Substitutions in a minibinder against a GNAT acetyltransferase

How does a small helical protein fit a surface that mixes charged side chains, aromatic rings and glycine-rich loops? Every polar group it covers gives up water and needs a new partner, and every side chain it brings needs room. This site on a GNAT superfamily N-acetyltransferase from Actinomycetes poses both problems.

Target sequence: MEDVVPRVGLTSDPAVGSDVWAVHDAVFGDQDDEASWRGNVWDRHAAREGFRVATAYAGEVLVGFAYGHTGERGQWFSDRLTEVLDDEVSRIWVGGHFEVVTLGVLEQHRGAGVGRRLLDILTAGLPHERWLLQTTADPDEPARRLYAAAGWSVIGPGTGPGTVVMGFRRRPGSAPGCRDRSGAPRSPARRSPRTGSP

Starting binder, 85 residues: MLEVLKFLNSLSDEELKEIIDAYLKEEYEAFRKKDEISYQAYQVASKILSRAIISNDDSSELTKEQLVRILRHQLKRLIEKEEKK

In silico complex, binder last:
Amino acid sequence: MEDVVPRVGLTSDPAVGSDVWAVHDAVFGDQDDEASWRGNVWDRHAAREGFRVATAYAGEVLVGFAYGHTGERGQWFSDRLTEVLDDEVSRIWVGGHFEVVTLGVLEQHRGAGVGRRLLDILTAGLPHERWLLQTTADPDEPARRLYAAAGWSVIGPGTGPGTVVMGFRRRPGSAPGCRDRSGAPRSPARRSPRTGSP
Amino acid sequence: MLEVLKFLNSLSDEELKEIIDAYLKEEYEAFRKKDEISYQAYQVASKILSRAIISNDDSSELTKEQLVRILRHQLKRLIEKEEKK
Repeated sequence: MEDVVPRVGLTSDPAVGSDVWAVHDAVFGDQDDEASWRGNVWDRHAAREGFRVATAYAGEVLVGFAYGHTGERGQWFSDRLTEVLDDEVSRIWVGGHFEVVTLGVLEQHRGAGVGRRLLDILTAGLPHERWLLQTTADPDEPARRLYAAAGWSVIGPGTGPGTVVMGFRRRPGSAPGCRDRSGAPRSPARRSPRTGSP
Repeated sequence: MLEVLKFLNSLSDEELKEIIDAYLKEEYEAFRKKDEISYQAYQVASKILSRAIISNDDSSELTKEQLVRILRHQLKRLIEKEEKK
């Protein structure tokens, strides 16, 4: 049992991947092994422009993470979105956006706001006017509640059955990092959204 | 729940591929009409598959063989978790 409140931080160093894999596997269990996860998920995202990782450490143990990067047309997810979203929505939202890829928190550390703190620090100070993520279509899942509370809205269907894309739009005239909504983008998947925890 | 997880895990790879096909096409009525445990198994599988698709949201698409392996991996984890209760 840990009495320590996890410390959240931000890094762009992909070397954190070893810690992230352990948490990803414990939370999601949706990859055969670390090599598969690196080949299918981590390495490509970690190499993208604007890559950053929010971390939550209890002592030296990673207990939660979130990461993202700049999304651009030509990337698989962005191109798939242009196929599933209405043309007008796609034109407004896709390309040059910040993309939240995955957010996960170990089960024993859920319910204490860690997911929200991860999302807030991940998106703090972002220059991107538009932010995107994909998650469960079920509005009652904890991840949906987390993103909704942080000001994200569903903008259309996602890339597979049971998924939606949510967007966040930085308000015109807001300085990055200077308001409640800009000082720390508010808003986890605490649990297991398709881009977050169970 | 353990009964549903074990039922789903008892299916052959070909039966799991049928569920995967139904999931991808959103054609679930055969399972809804068959019986309660089959429908519950489809619902569990659908949740696992949705997570796998979201987690692998990159330039490579998952094959049905990969999805079967992911289903097996997650079912093993979930069954073990339930049996420890």

All structures and effects here come from computational prediction, not measurement. Each mutant is made from, and compared with, the reference: the best design so far, initially the starting binder.

What does valine in place of binder Arg51 do? This helix 4 arginine only grazes target Asp30 and Pro198.

Result: Computed binding goes down, and the mutant cannot be placed reliably on the target. Such faint contacts explain little, though valine's low helix propensity may matter.

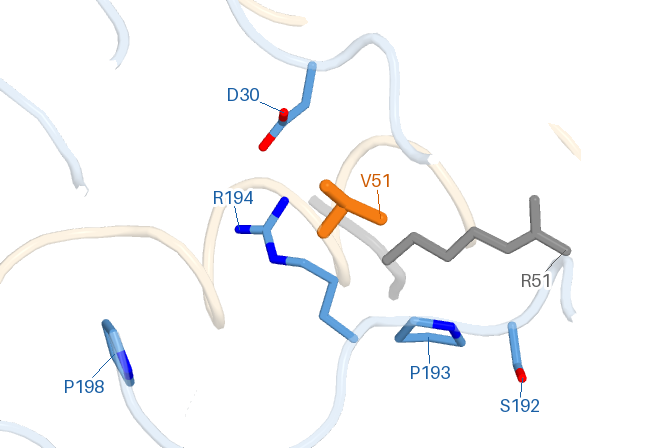
Valine (orange) in place of binder Arg51 (gray), with target residues in blue, including Asp30 and Pro198. Dashes in these pictures mark polar contacts in a single prediction; a bond that most other predictions lack is treated as absent in the text.

Binder Tyr23, in helix 2, lies against target Pro161 and hydrogen-bonds to its backbone. What happens with glutamate in its place?

Result: Computed binding falls, leaving the docking uncertain. Glutamate probably cannot reproduce the fit of an aromatic ring against proline.

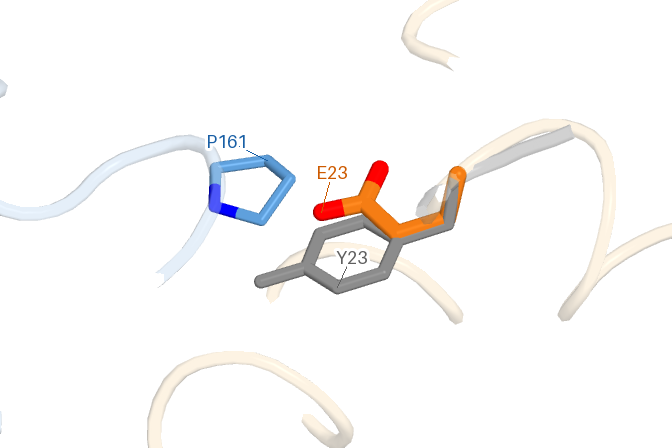
Glutamate in place of Tyr23, overlaid on the reference pose beside target Pro161.

What follows from arginine in place of Lys47, phenylalanine in place of Arg51 and proline in place of Asp58? In helix 4, Lys47 forms a salt bridge with target Glu141, and Arg51 brushes target Asp30 and Pro198. Loop residue Asp58 touches target His45 and pairs with target Arg48.

Result: Computed binding goes down, with no dependable model of the complex. The loss cannot be assigned to any one substitution.

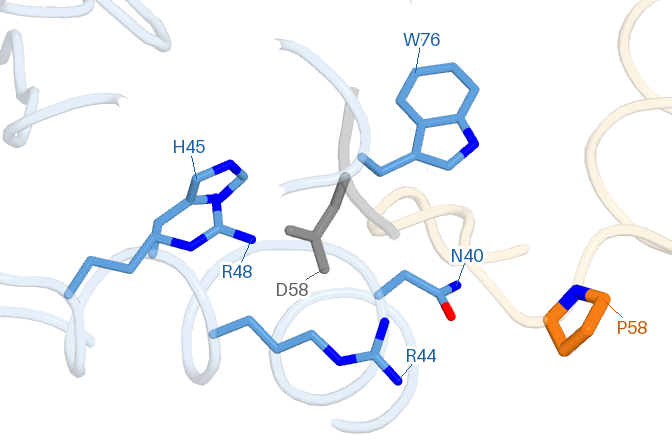
Proline in place of Asp58, overlaid on the reference pose near target His45 and Arg48.

Binder Asn56, in helix 4, makes marginal contact with target Gln31, Asn40 and Val41. How does aspartate fare in its place?

Result: The mutant has lower computed binding and no clear placement. The two side chains are similar in shape, so the added charge may be responsible.

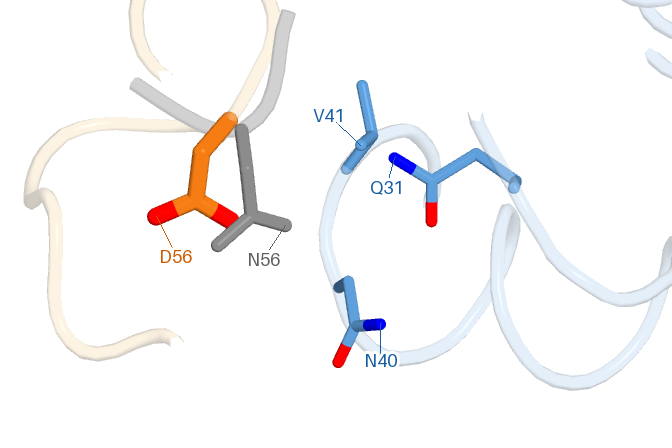
Aspartate in place of Asn56, overlaid on the reference pose with target Gln31, Asn40 and Val41.

What about threonine in place of Tyr23, tryptophan in place of Lys47 and glutamate in place of Ser59? Tyr23 meets target Pro161, Lys47 pairs with target Glu141, and loop residue Ser59 hydrogen-bonds to target Arg44.

Result: Computed binding drops, and the bound arrangement is unresolved. Any of those interactions could be disrupted.

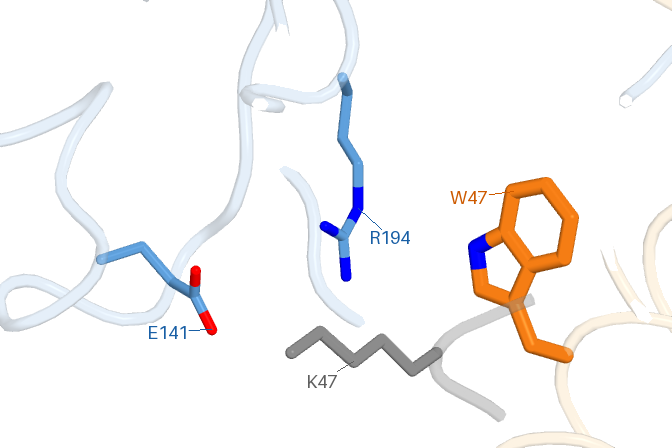
Tryptophan in place of Lys47, overlaid on the reference pose near target Glu141 and Arg194.

In the binder's loops, Glu26 touches target Pro161, Asp57 lies against target Phe77 near the like-charged Glu99, and Glu61 touches target Trp76. What comes of leucine in place of Glu26, glutamate in place of Asp57 and lysine in place of Glu61?

Result: Computed binding holds about level, and the reference stays. Leu26 keeps the proline contact. Glu57 pairs with target Arg48, hydrogen-bonds to target His45 and the Phe77 backbone, and touches both aromatic residues, but remains near Glu99. Lys61 finds no lasting partner and binder Asp58 loses its salt bridge, so gains and losses may cancel.

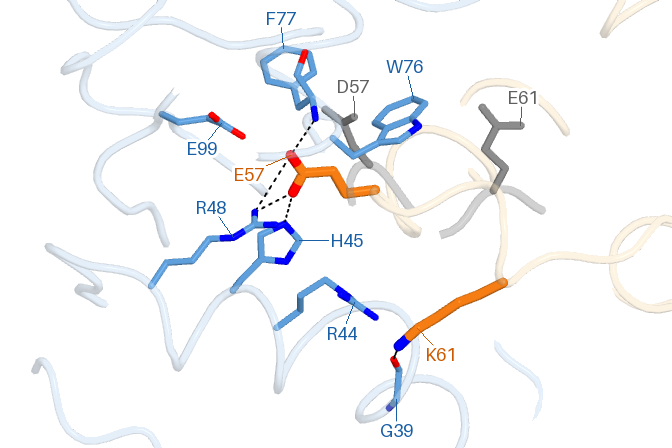
Glutamate in place of Asp57 and lysine in place of Glu61, with target His45, Arg48, Trp76, Phe77 and Glu99.

Binder Ile54, in helix 4, nestles against target Gln134, Thr135, Thr163 and Arg194. What does methionine do in its place?

Result: Computed binding goes down, and no trustworthy complex emerges. A longer, more flexible chain may fit this patch less well.

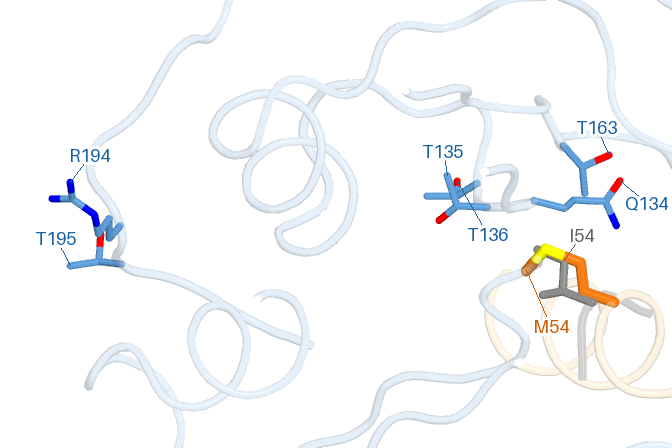
Methionine in place of Ile54, with target Gln134, Thr135, Thr163 and Arg194.

And threonine in place of Ile54, facing those same target residues?

Result: Again computed binding falls, with the docking in doubt. Threonine keeps isoleucine's branching but is smaller and polar, so it probably offers too little nonpolar surface.

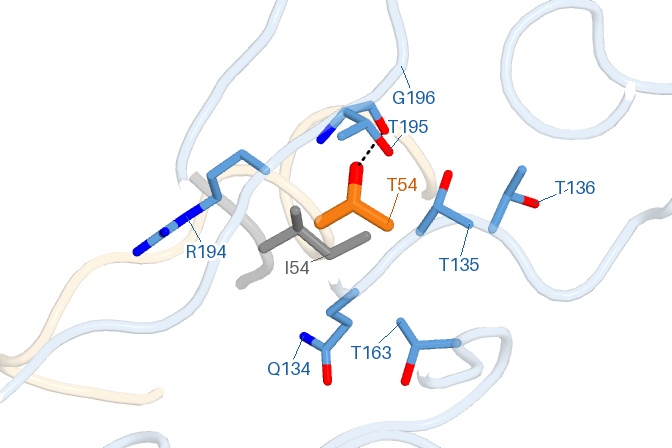
Threonine in place of Ile54, near target Gln134, Thr135 and Thr163.

How does leucine in place of Ile54 fare against that patch?

Result: It lowers computed binding and leaves the placement unsettled. Leucine is an isomer of isoleucine, which suggests that shape matters here as well as hydrophobicity.

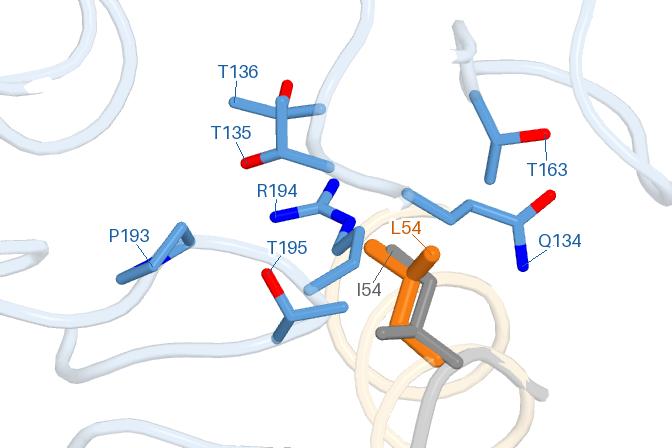
Leucine in place of Ile54, overlaid on the reference pose with target Gln134, Thr135 and Thr163.

What is the effect of glycine in place of Asp58, the loop residue that touches target His45 and pairs with target Arg48?

Result: Computed binding goes up sharply, and this mutant becomes the reference. The Gly58 backbone hydrogen-bonds to that of target Phe77. In helix 4, Ser50 now touches target Gly162, Arg51 hydrogen-bonds to the backbone of target Val27, and Ile54 reaches target Thr136. Glycine's flexibility probably lets the loop and helix settle better, outweighing the lost salt bridge.

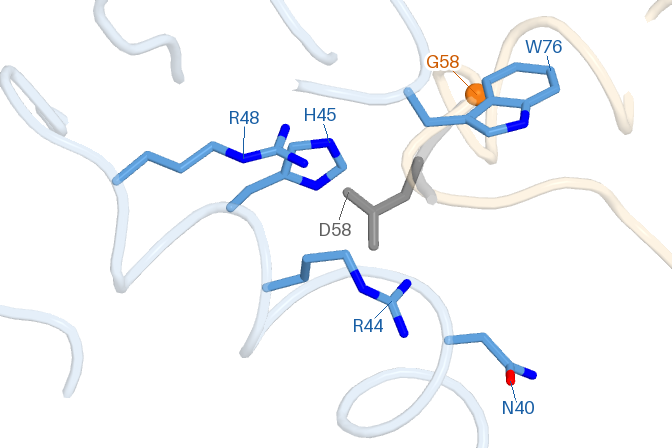
Glycine in place of Asp58, with target Arg44, His45, Arg48 and Trp76.

What happens with arginine in place of Glu26, lysine in place of Ile53 and leucine in place of Ile54? Glu26 touches target Pro161, Ile53 in helix 4 rests on target Gly160, and Ile54 meets target Thr135, Thr136 and Thr163.

Result: Computed binding falls steeply, without a reliable docked structure. Leu54 is unfavorable alone in the starting binder and may contribute, but the other substitutions are not tested separately.

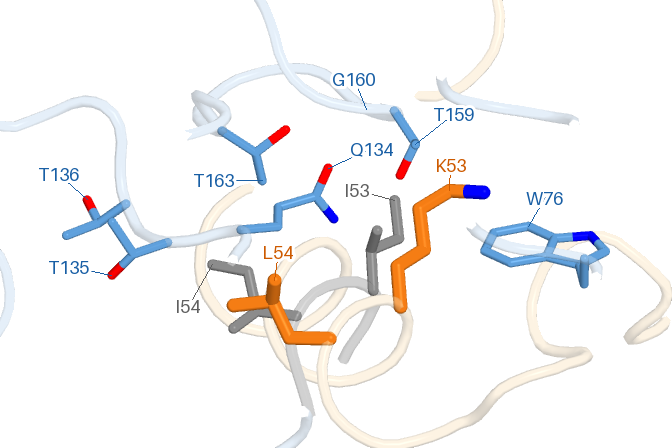
Leucine in place of Ile54 and lysine in place of Ile53, with target Thr135, Thr136, Gly160 and Thr163.

Binder Ser55, in helix 4, touches target Phe28 and hydrogen-bonds to target Asp30. What does alanine in its place do?

Result: Computed binding goes down by a wide margin. Ala55 only skims target Asp30 and Val41. Binder Ser50 and Ile54 lose target Gly162 and Thr136 respectively, although Asp57 gains a salt bridge to target Arg48. In this reference, the hydroxyl seems to help position the helix.

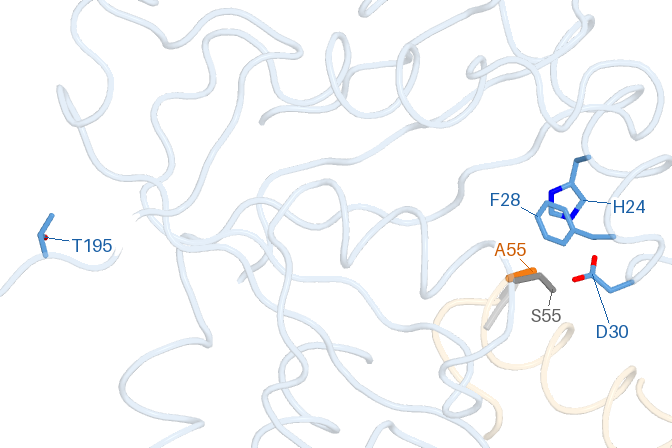
Alanine in place of Ser55, near target His24, Phe28 and Asp30.

What about serine in place of Ala52, a helix 4 residue that scarcely reaches target Asp30?

Result: Computed binding declines. Ser52 makes the same faint contact, so the contacts offer no explanation; serine's lower helix propensity is one possibility.

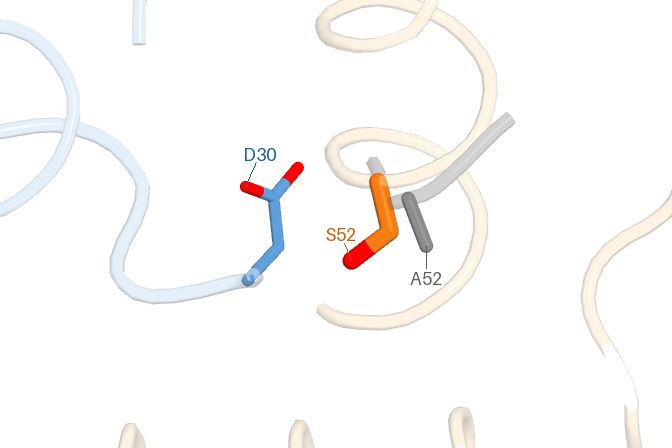
Serine in place of Ala52, beside target Asp30.

What follows from isoleucine in place of Ser50, alanine in place of Ser55 and glycine in place of Ser60? Ser50 touches target Gly162, Ser55 engages target Phe28 and Asp30, and loop residue Ser60 grazes target Arg44 and Trp76.

Result: Computed binding rises, and all three substitutions enter the reference. Ile50 lies against Gly162, Ala55 keeps the Phe28 contact without the Asp30 hydrogen bond, and Gly60 stays peripheral. Since Ala55 alone is costly, Ile50, Gly60 or both apparently offset or remove that cost, perhaps through added nonpolar surface or a freer loop.

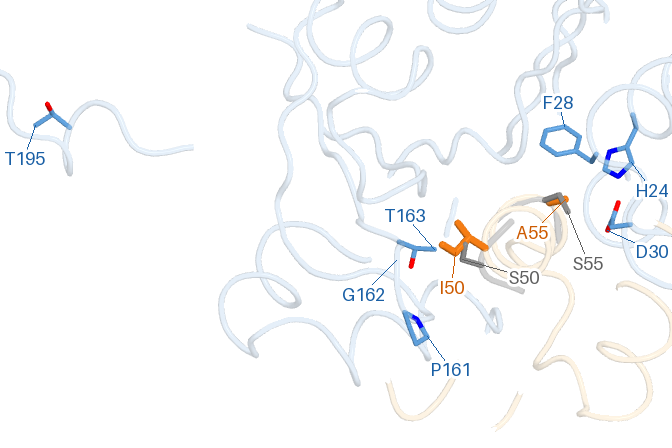
Alanine in place of Ser55 and isoleucine in place of Ser50, with target Phe28, Asp30 and Gly162.

Binder Asp57 touches target Phe77, sits near target Glu99 and hydrogen-bonds through its backbone to target His45. How does glycine fare in its place?

Result: Computed binding goes up, making this the reference. Gly57 keeps the backbone bond but gives up Phe77, while binder Ala55 gains target Asp30 and Ile54 loses target Thr163. Relief of repulsion from Glu99 is a likely reason, since the earlier glutamate retains that charge, but flexibility may also help.

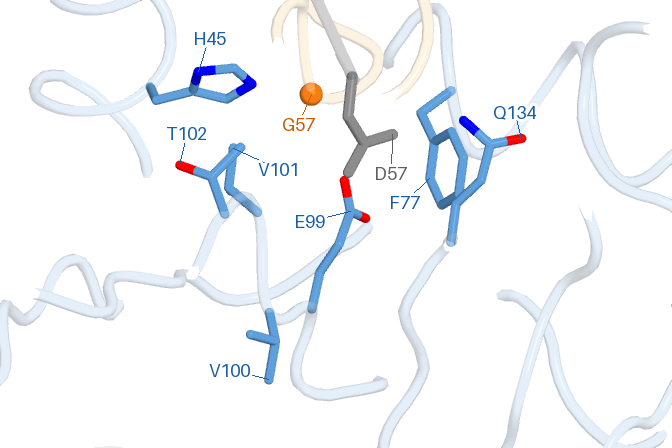
Glycine in place of Asp57, with target His45, Phe77 and Glu99.

The best design overall carries Ile50, Ala55, Gly57, Gly58 and Gly60, and its predicted binding is far above that of the start, with a confidently modelled interface.

Final sequence: MLEVLKFLNSLSDEELKEIIDAYLKEEYEAFRKKDEISYQAYQVASKILIRAIIANGGSGELTKEQLVRILRHQLKRLIEKEEKK

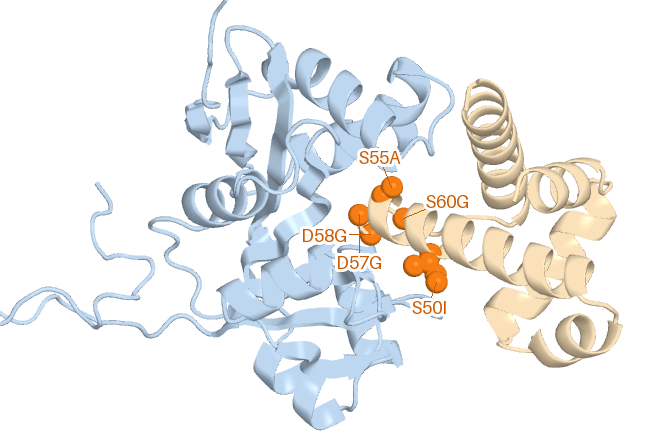
The whole final complex, with the target pale blue, the binder pale orange and side chains that differ from the start as orange spheres.

The predictions favor a binder whose helix 4 presents well-fitted nonpolar side chains: Ile50 and Ile53 against the target's Gly160 to Thr163 stretch, Ile54 against target Thr135 and Thr136, and a small residue at 55 against target Phe28. Binder Arg51 adds a hydrogen bond to the target backbone. In the following loop, they favor glycine at 57 and 58, with backbone bonds to target His45 and Phe77.

Around this core, binder Tyr23 supplies a ring against target Pro161, and Ser59 engages target Asn40 and Arg44. In helix 5, binder Ile70, His73, Gln74 and Arg77 meet the target between Asp25 and Asp32, though no mutant tests them.

The predictions disfavor methionine, threonine or leucine at binder position 54, acidic side chains at 23 and 56 to 58, valine at 51 and serine at 52. Alanine at 55 fares well only in the designs that also carry Ile50 and Gly60, so the value of a side chain depends on its neighbors.